The target is a fasciclin from Cyanobacteriota: MPDIVDTAINAGSFNTLVTAITTAGLDTALKGSGPFTVFAPTDEAFSKLVSGTVESLLQDIPKLRQILEYHVVSGKVMAADVVKQNSVPTVEGSSLKIDASNGVKVNDATVVTPDVAADNGVIHAIDTVLIP

The starting binder is a nanobody: QVQLQESGGGLVQPGGSLRLSCAASGFSSSYLAQSWVRQAPGEGREWVSTIPWKSGRTYYADSVEGRFTIARDNVKNTLYLLMDSLKSDDTAVYYCARLDMDPDRGLSAYWGQGTQVTVSS

Predicted starting complex, target first:
Amino acid sequence: MPDIVDTAINAGSFNTLVTAITTAGLDTALKGSGPFTVFAPTDEAFSKLVSGTVESLLQDIPKLRQILEYHVVSGKVMAADVVKQNSVPTVEGSSLKIDASNGVKVNDATVVTPDVAADNGVIHAIDTVLIP
Amino acid sequence: QVQLQESGGGLVQPGGSLRLSCAASGFSSSYLAQSWVRQAPGEGREWVSTIPWKSGRTYYADSVEGRFTIARDNVKNTLYLLMDSLKSDDTAVYYCARLDMDPDRGLSAYWGQGTQVTVSS
């Protein structure tokens, strides 16, 4: 079973995310033993950002890394476990707010494909980029 | 038509130095960032360093900080990686990448073919 990074590559809908992870140097950490939970914005989710946002983040690699780490949670947290919580701390240090009243929302993002299995964790595809 | 060509790899003793080059051709004049990534035998790819186009600030993986220097020559359209105090753990194929925003594909990376660096006594 591929790890989180290879799973995201193979899915074909996380191209911007994978490129950003590599550029910010997070791919090495995410290929580790984990386990990790990644709330992964789709390419469509990135397209909702204000024009030029990704370009600006690439000019400030520490900020890009911070934003990417906000999408990562230590541990393997399946969707069924996510919905039992009001908030979930991230690797960035800040927490994500969970709203399970109408589907599963993480901050303002909706989980569109939960529980995508990887060797070292789980991916939840989201429709909006998470900003701390 | 677009090409990235790495060069400057080779065999070096521990503690030695090398300078890698990455010549770019066929690209438009603007881009978002350039990076070095390496892959050791039997391992996944490991990020080494990034230099964004606009800011020009340099960023390094912890494993190489203080020993490696990324630099660019915009006149020659060439990216460099200056490697000092080389260790056996630095043995890998080193790839350069050029990042741009593609209107059809989003953030895209263009990769070179790689250059082998071998650090052994």

Each chain is numbered sequentially, without an antibody numbering scheme. The site is largely helical. On one side, target Thr16, Thr19, Ala20 and Thr23 meet the binder's CDR3 loop; on the other, target Leu58, Gln59, Ile61 and Pro62 meet CDR2. None of these nanobodies has been made or assayed, and all structures and outcomes are computed. Each round alters the template, the best design so far, and is judged against it.

Round 1 changes binder Lys54 to Leu and Tyr59 to Met. The lysine lies against target Gln59 and hydrogen-bonds to it through its own backbone, while the tyrosine rests on target Ile61 and Pro62. The pair gives a large predicted loss. No reliable model of the complex emerges, and the two effects cannot be separated.

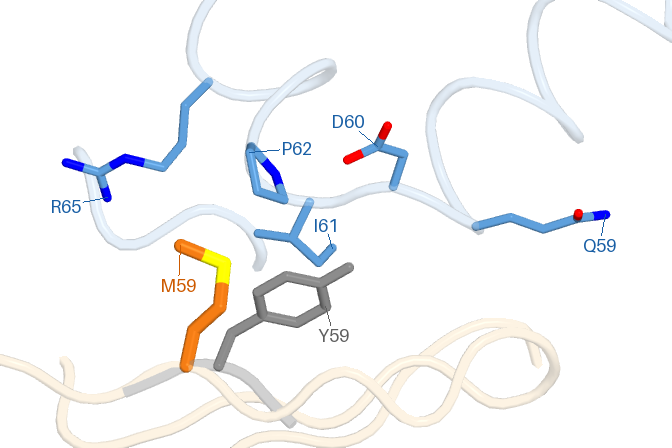
Binder Tyr59 to Met, with the old side chain gray, the new one orange, and target Gln59, Asp60, Ile61, Pro62 and Arg65 blue. These views use one predicted model apiece and draw its polar contacts as dashes; some don't hold up in repeat predictions, and the text doesn't count them.

Round 2 changes Leu107 to Asn in CDR3, where the leucine touches target Thr16, Thr19, Ala20 and Leu58. The variant comes out far behind in the prediction. Its placement is uncertain, but an amide probably suits this patch of methyl groups poorly.

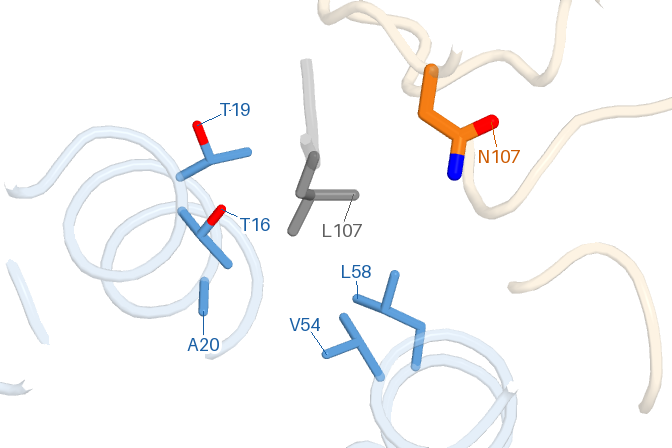
Binder Leu107 to Asn, overlaid on the template's pose, with target Thr16, Thr19, Ala20, Val54 and Leu58.

In round 3, binder Tyr59 to Phe removes the hydroxyl from the ring covering target Ile61 and Pro62. This is predicted to bind worse. The new contacts are unresolved, though the loss suggests that the hydroxyl contributes.

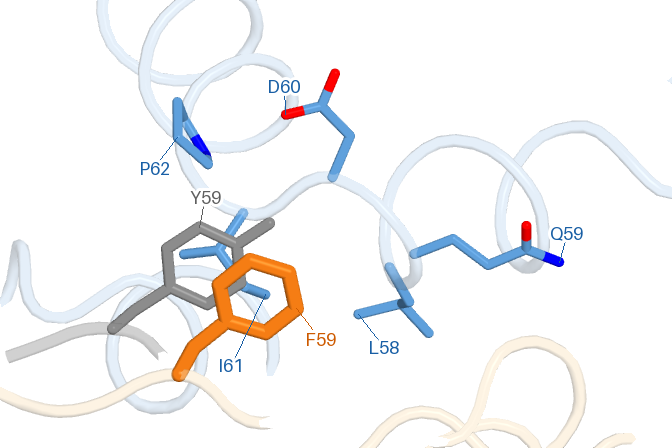
Binder Tyr59 to Phe, beside target Leu58, Gln59, Asp60, Ile61 and Pro62.

Round 4 combines binder Tyr59 to Phe with Leu107 to Phe, altering residues that touch target Ile61 and Thr19, respectively. The calculation strongly disfavors the pair and yields no dependable pose. Since the loss exceeds that of round 3, a ring may be too bulky at binder position 107.

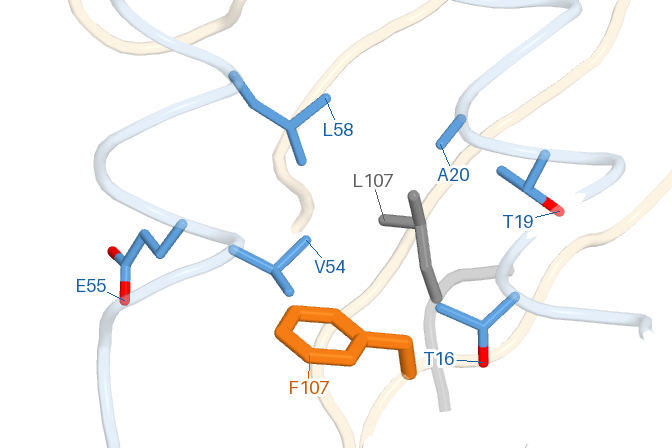
Binder Leu107 to Phe, among target Thr16, Thr19, Ala20, Val54, Glu55 and Leu58.

Round 5 changes Ser55 to Asn in CDR2, where the serine hydrogen-bonds with target Gln59 through both backbone and side chain. The change is predicted to be highly deleterious. The binder cannot be placed with confidence; perhaps the longer amide fails to reproduce the hydroxyl's close approach to the target backbone.

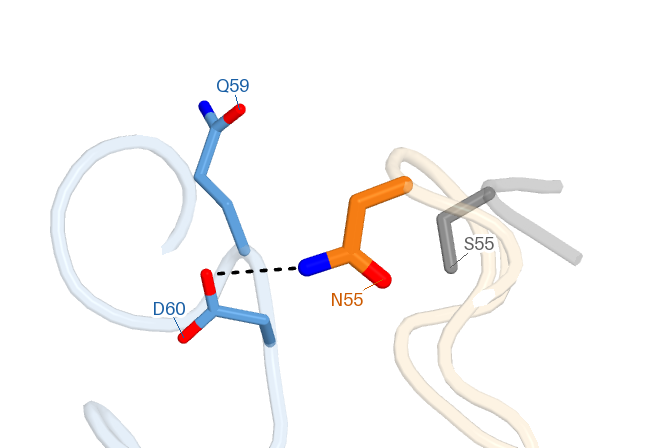
Binder Ser55 to Asn, near target Gln59 and Asp60.

Binder Tyr59 to His, in round 6, again replaces the ring over target Ile61 and Pro62. A large predicted loss follows, with no settled geometry. The smaller, more polar imidazole is plausibly a poor cover for these nonpolar residues.

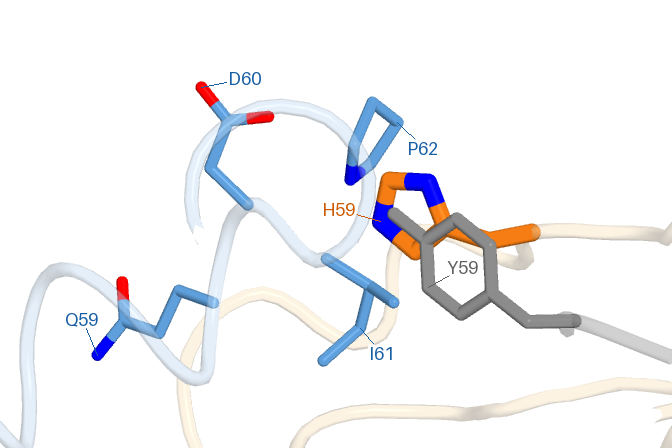
Binder Tyr59 to His, with target Gln59, Asp60, Ile61 and Pro62.

Round 7 changes binder Trp53 to Arg and Met101 to Leu. The tryptophan only grazes target Gln59, whereas the methionine sits against target Val54. Together they are predicted to bind much worse. Without a trustworthy structure or separate changes, this round cannot assign the loss to either.

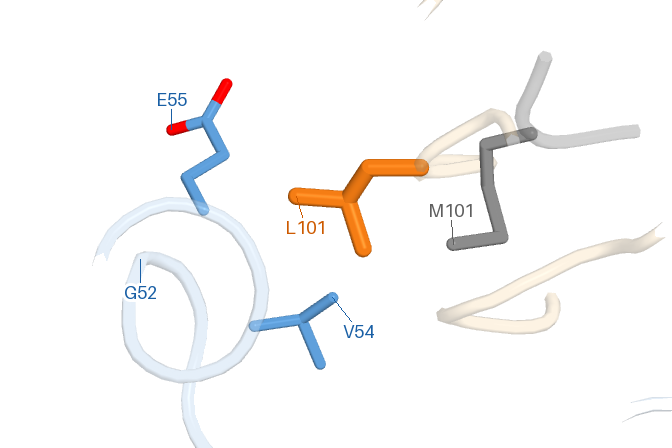
Binder Met101 to Leu, near target Gly52, Val54 and Glu55.

In round 8, Pro52 to Leu replaces a CDR2 residue nestled against target Leu58 and Gln59. It falls far behind in the prediction, and its contacts remain undefined. Proline's compact, rigid ring may hold the loop in the shape that meets the target.

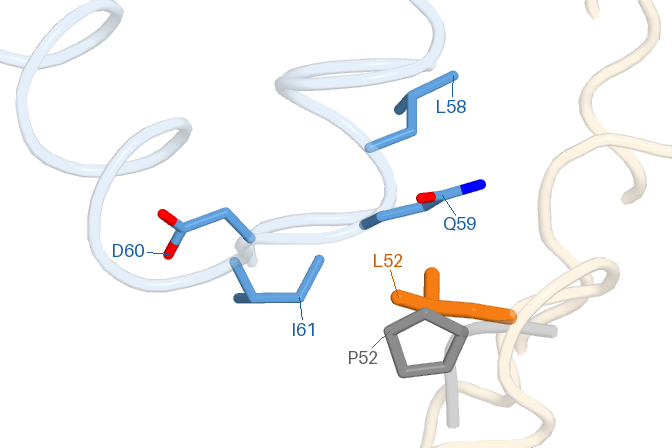
Binder Pro52 to Leu, beside target Leu58, Gln59, Asp60 and Ile61.

Round 9 changes binder Lys54 to Thr, shortening a side chain that runs alongside target Gln59. The calculation heavily disfavors it. No convincing complex is obtained, but a β-branched residue could disturb the backbone hydrogen bond while offering less packing surface.

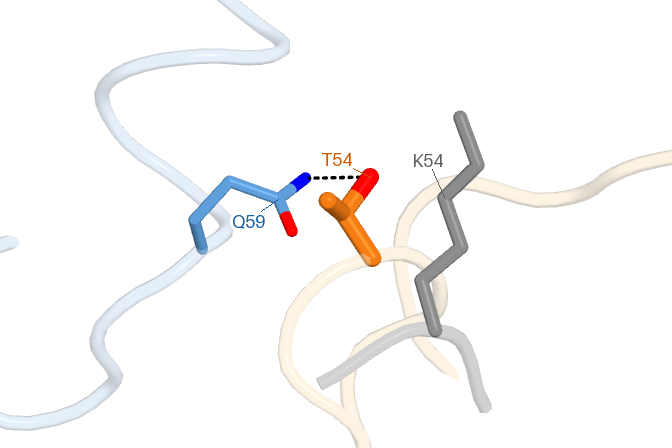
Binder Lys54 to Thr, with target Gln59.

Round 10 changes Asp100 to Glu and Ser108 to Leu in CDR3. The aspartate has no persistent target contact, and the serine merely brushes target Thr19. The pair comes out ahead in the prediction and becomes the template. Neither new residue engages the target consistently, so the contacts do not explain the gain, and neither change can be credited alone.

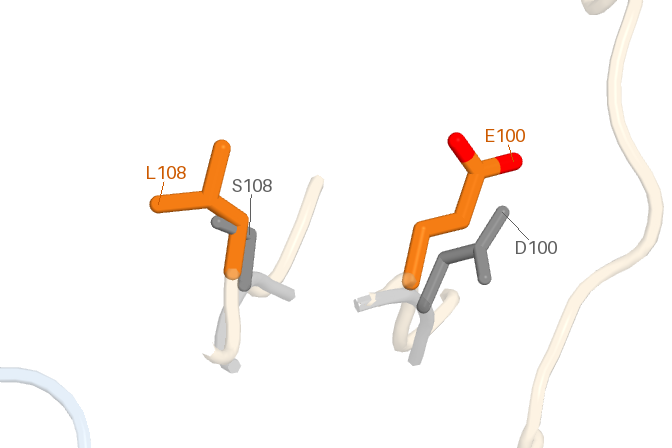
Binder Asp100 to Glu and Ser108 to Leu, with no target residue near enough to draw.

Round 11 makes binder Met101 to Leu on its own, in a template where the methionine touches target Val54 and Glu55. The predicted loss is large. Leucine keeps the glutamate contact but loses the valine, suggesting that methionine's longer, flexible chain is needed to reach it.

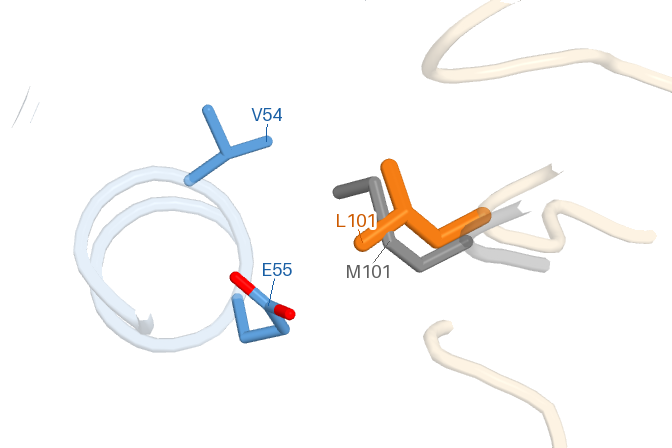
Binder Met101 to Leu, beside target Val54 and Glu55.

In round 12, Leu99 to Ile reshapes a CDR3 side chain lying on target Thr19 and Thr23. The result is a large predicted gain, and the change is carried forward. Of the two threonines, isoleucine retains only Thr19, while binder Leu107 now also reaches target Val54. The benefit may therefore be indirect, with β-branching seating the loop more snugly.

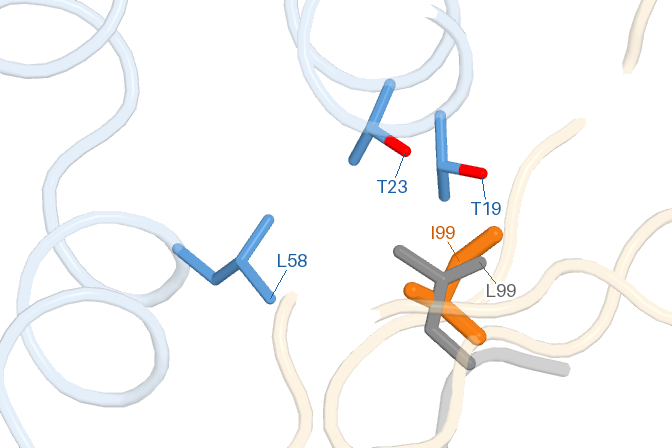
Binder Leu99 to Ile, with target Thr19, Thr23 and Leu58.

Round 13 changes binder Lys54 to Phe, at its contact with target Gln59. This variant is predicted to bind worse. Both the packing and the backbone hydrogen bond persist, so the contacts offer no explanation. Lysine's charge or flexibility may matter, which would also fit the threonine and leucine variants.

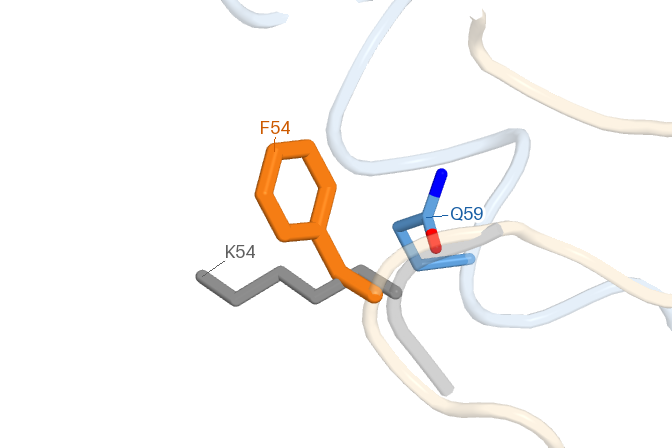
Binder Lys54 to Phe, next to target Gln59.

Round 14 changes binder Ser55 to Ala and Leu107 to Ser. The original serine hydrogen-bonds to target Gln59; the leucine touches target Thr16, Thr19, Ala20, Val54 and Leu58, and its backbone bonds to both threonines. The combination is predicted to be strongly deleterious. Ala55 makes no lasting contact and Ser107 only skims the surface, although binder Trp53 gains a backbone hydrogen bond to target Gln59 and binder Leu108 meets target Asn15. These additions apparently cannot replace what the two positions give up.

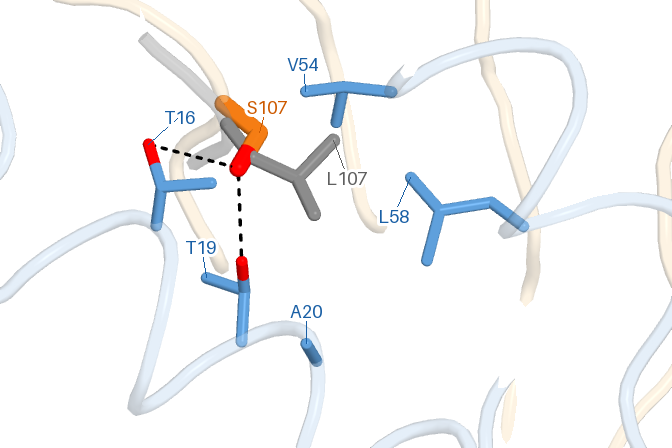
Binder Leu107 to Ser, among target Thr16, Thr19, Ala20, Val54 and Leu58.

Round 15 makes binder Trp53 to Arg alone, at a position in glancing contact with target Gln59. The calculation favors it, and it joins the template. Arginine is just as peripheral, but binder Ser55 now also presses against target Gln59, and target Asn15 gains a hydrogen bond with the backbone of binder Arg105 and packing from binder Leu108. Binder Met101 loses its contact with target Glu55. A small shift in how the binder sits may account for the gain. With round 11, this points to Met101 to Leu as the likely liability in round 7.

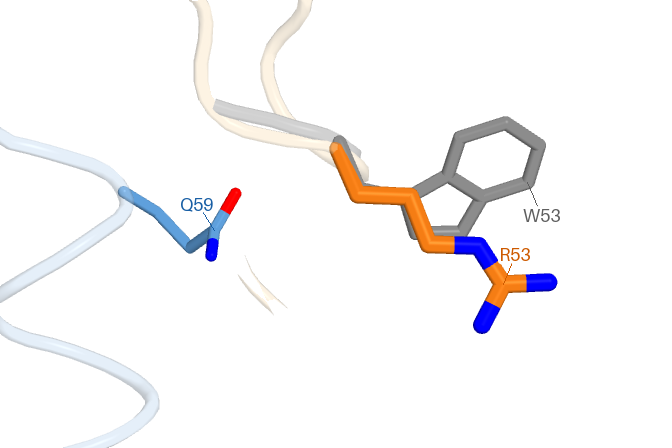
Binder Trp53 to Arg, near target Gln59.

Round 16 changes binder Leu107 to Gln, where the leucine bridges the target surfaces around Thr19 and Leu58. The variant comes out far behind in the prediction, without a well-defined pose. As with asparagine, a polar amide seems unable to stand in for hydrophobic packing.

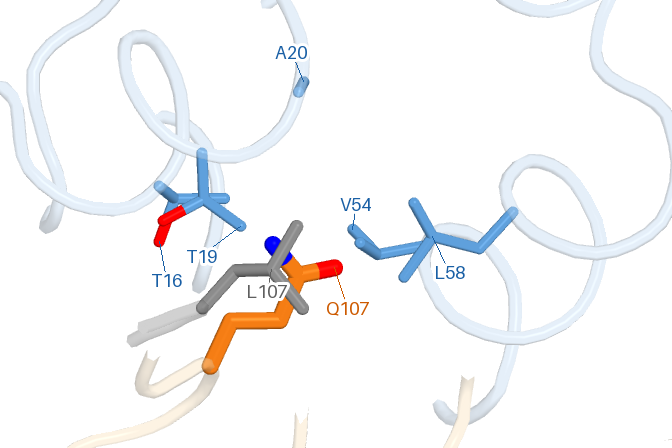
Binder Leu107 to Gln, with target Thr16, Thr19, Ala20, Val54 and Leu58.

The best design overall is that of round 15, which carries Trp53 to Arg, Leu99 to Ile, Asp100 to Glu and Ser108 to Leu. It is predicted to bind far better than the start, and its interface is modelled with confidence.

Its sequence is: QVQLQESGGGLVQPGGSLRLSCAASGFSSSYLAQSWVRQAPGEGREWVSTIPRKSGRTYYADSVEGRFTIARDNVKNTLYLLMDSLKSDDTAVYYCARIEMDPDRGLLAYWGQGTQVTVSS

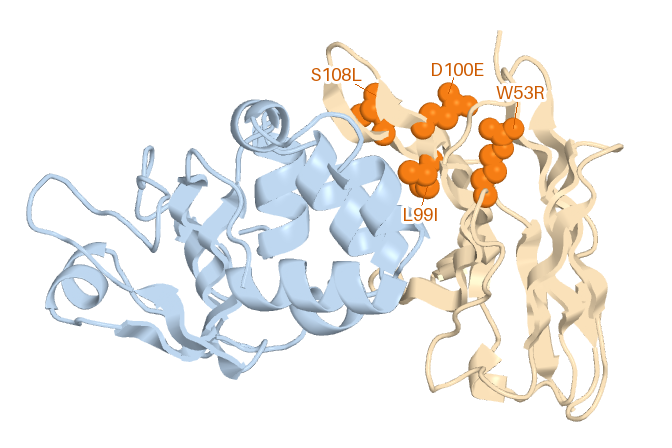
The final complex, with the target pale blue, the binder pale orange and side chains that differ from the start as orange spheres.

The predictions favor a binder that covers this target's helices with closely fitting nonpolar side chains and hydrogen-bonds to target Gln59. In CDR3, that means leucine at 107 to span the patch from target Thr16 to Leu58, methionine at 101 to reach target Val54, and isoleucine at 99 against target Thr19. In CDR2, it means a compact Pro52, a flexible Lys54, the small hydroxyl of Ser55, and Tyr59 over target Ile61 and Pro62. Binder Leu32, Trp47 and Thr50 also contact the target in both the starting and final models, but no round probes them.

The calculation disfavors polar residues, and probably aromatic ones, at binder position 107, leucine at 101, and every variant tried at 52, 54, 55 and 59. Apart from the subtle reshaping at 99, its gains lie at the margins of the interface, with arginine at binder position 53 and with Glu100 and Leu108 taken together.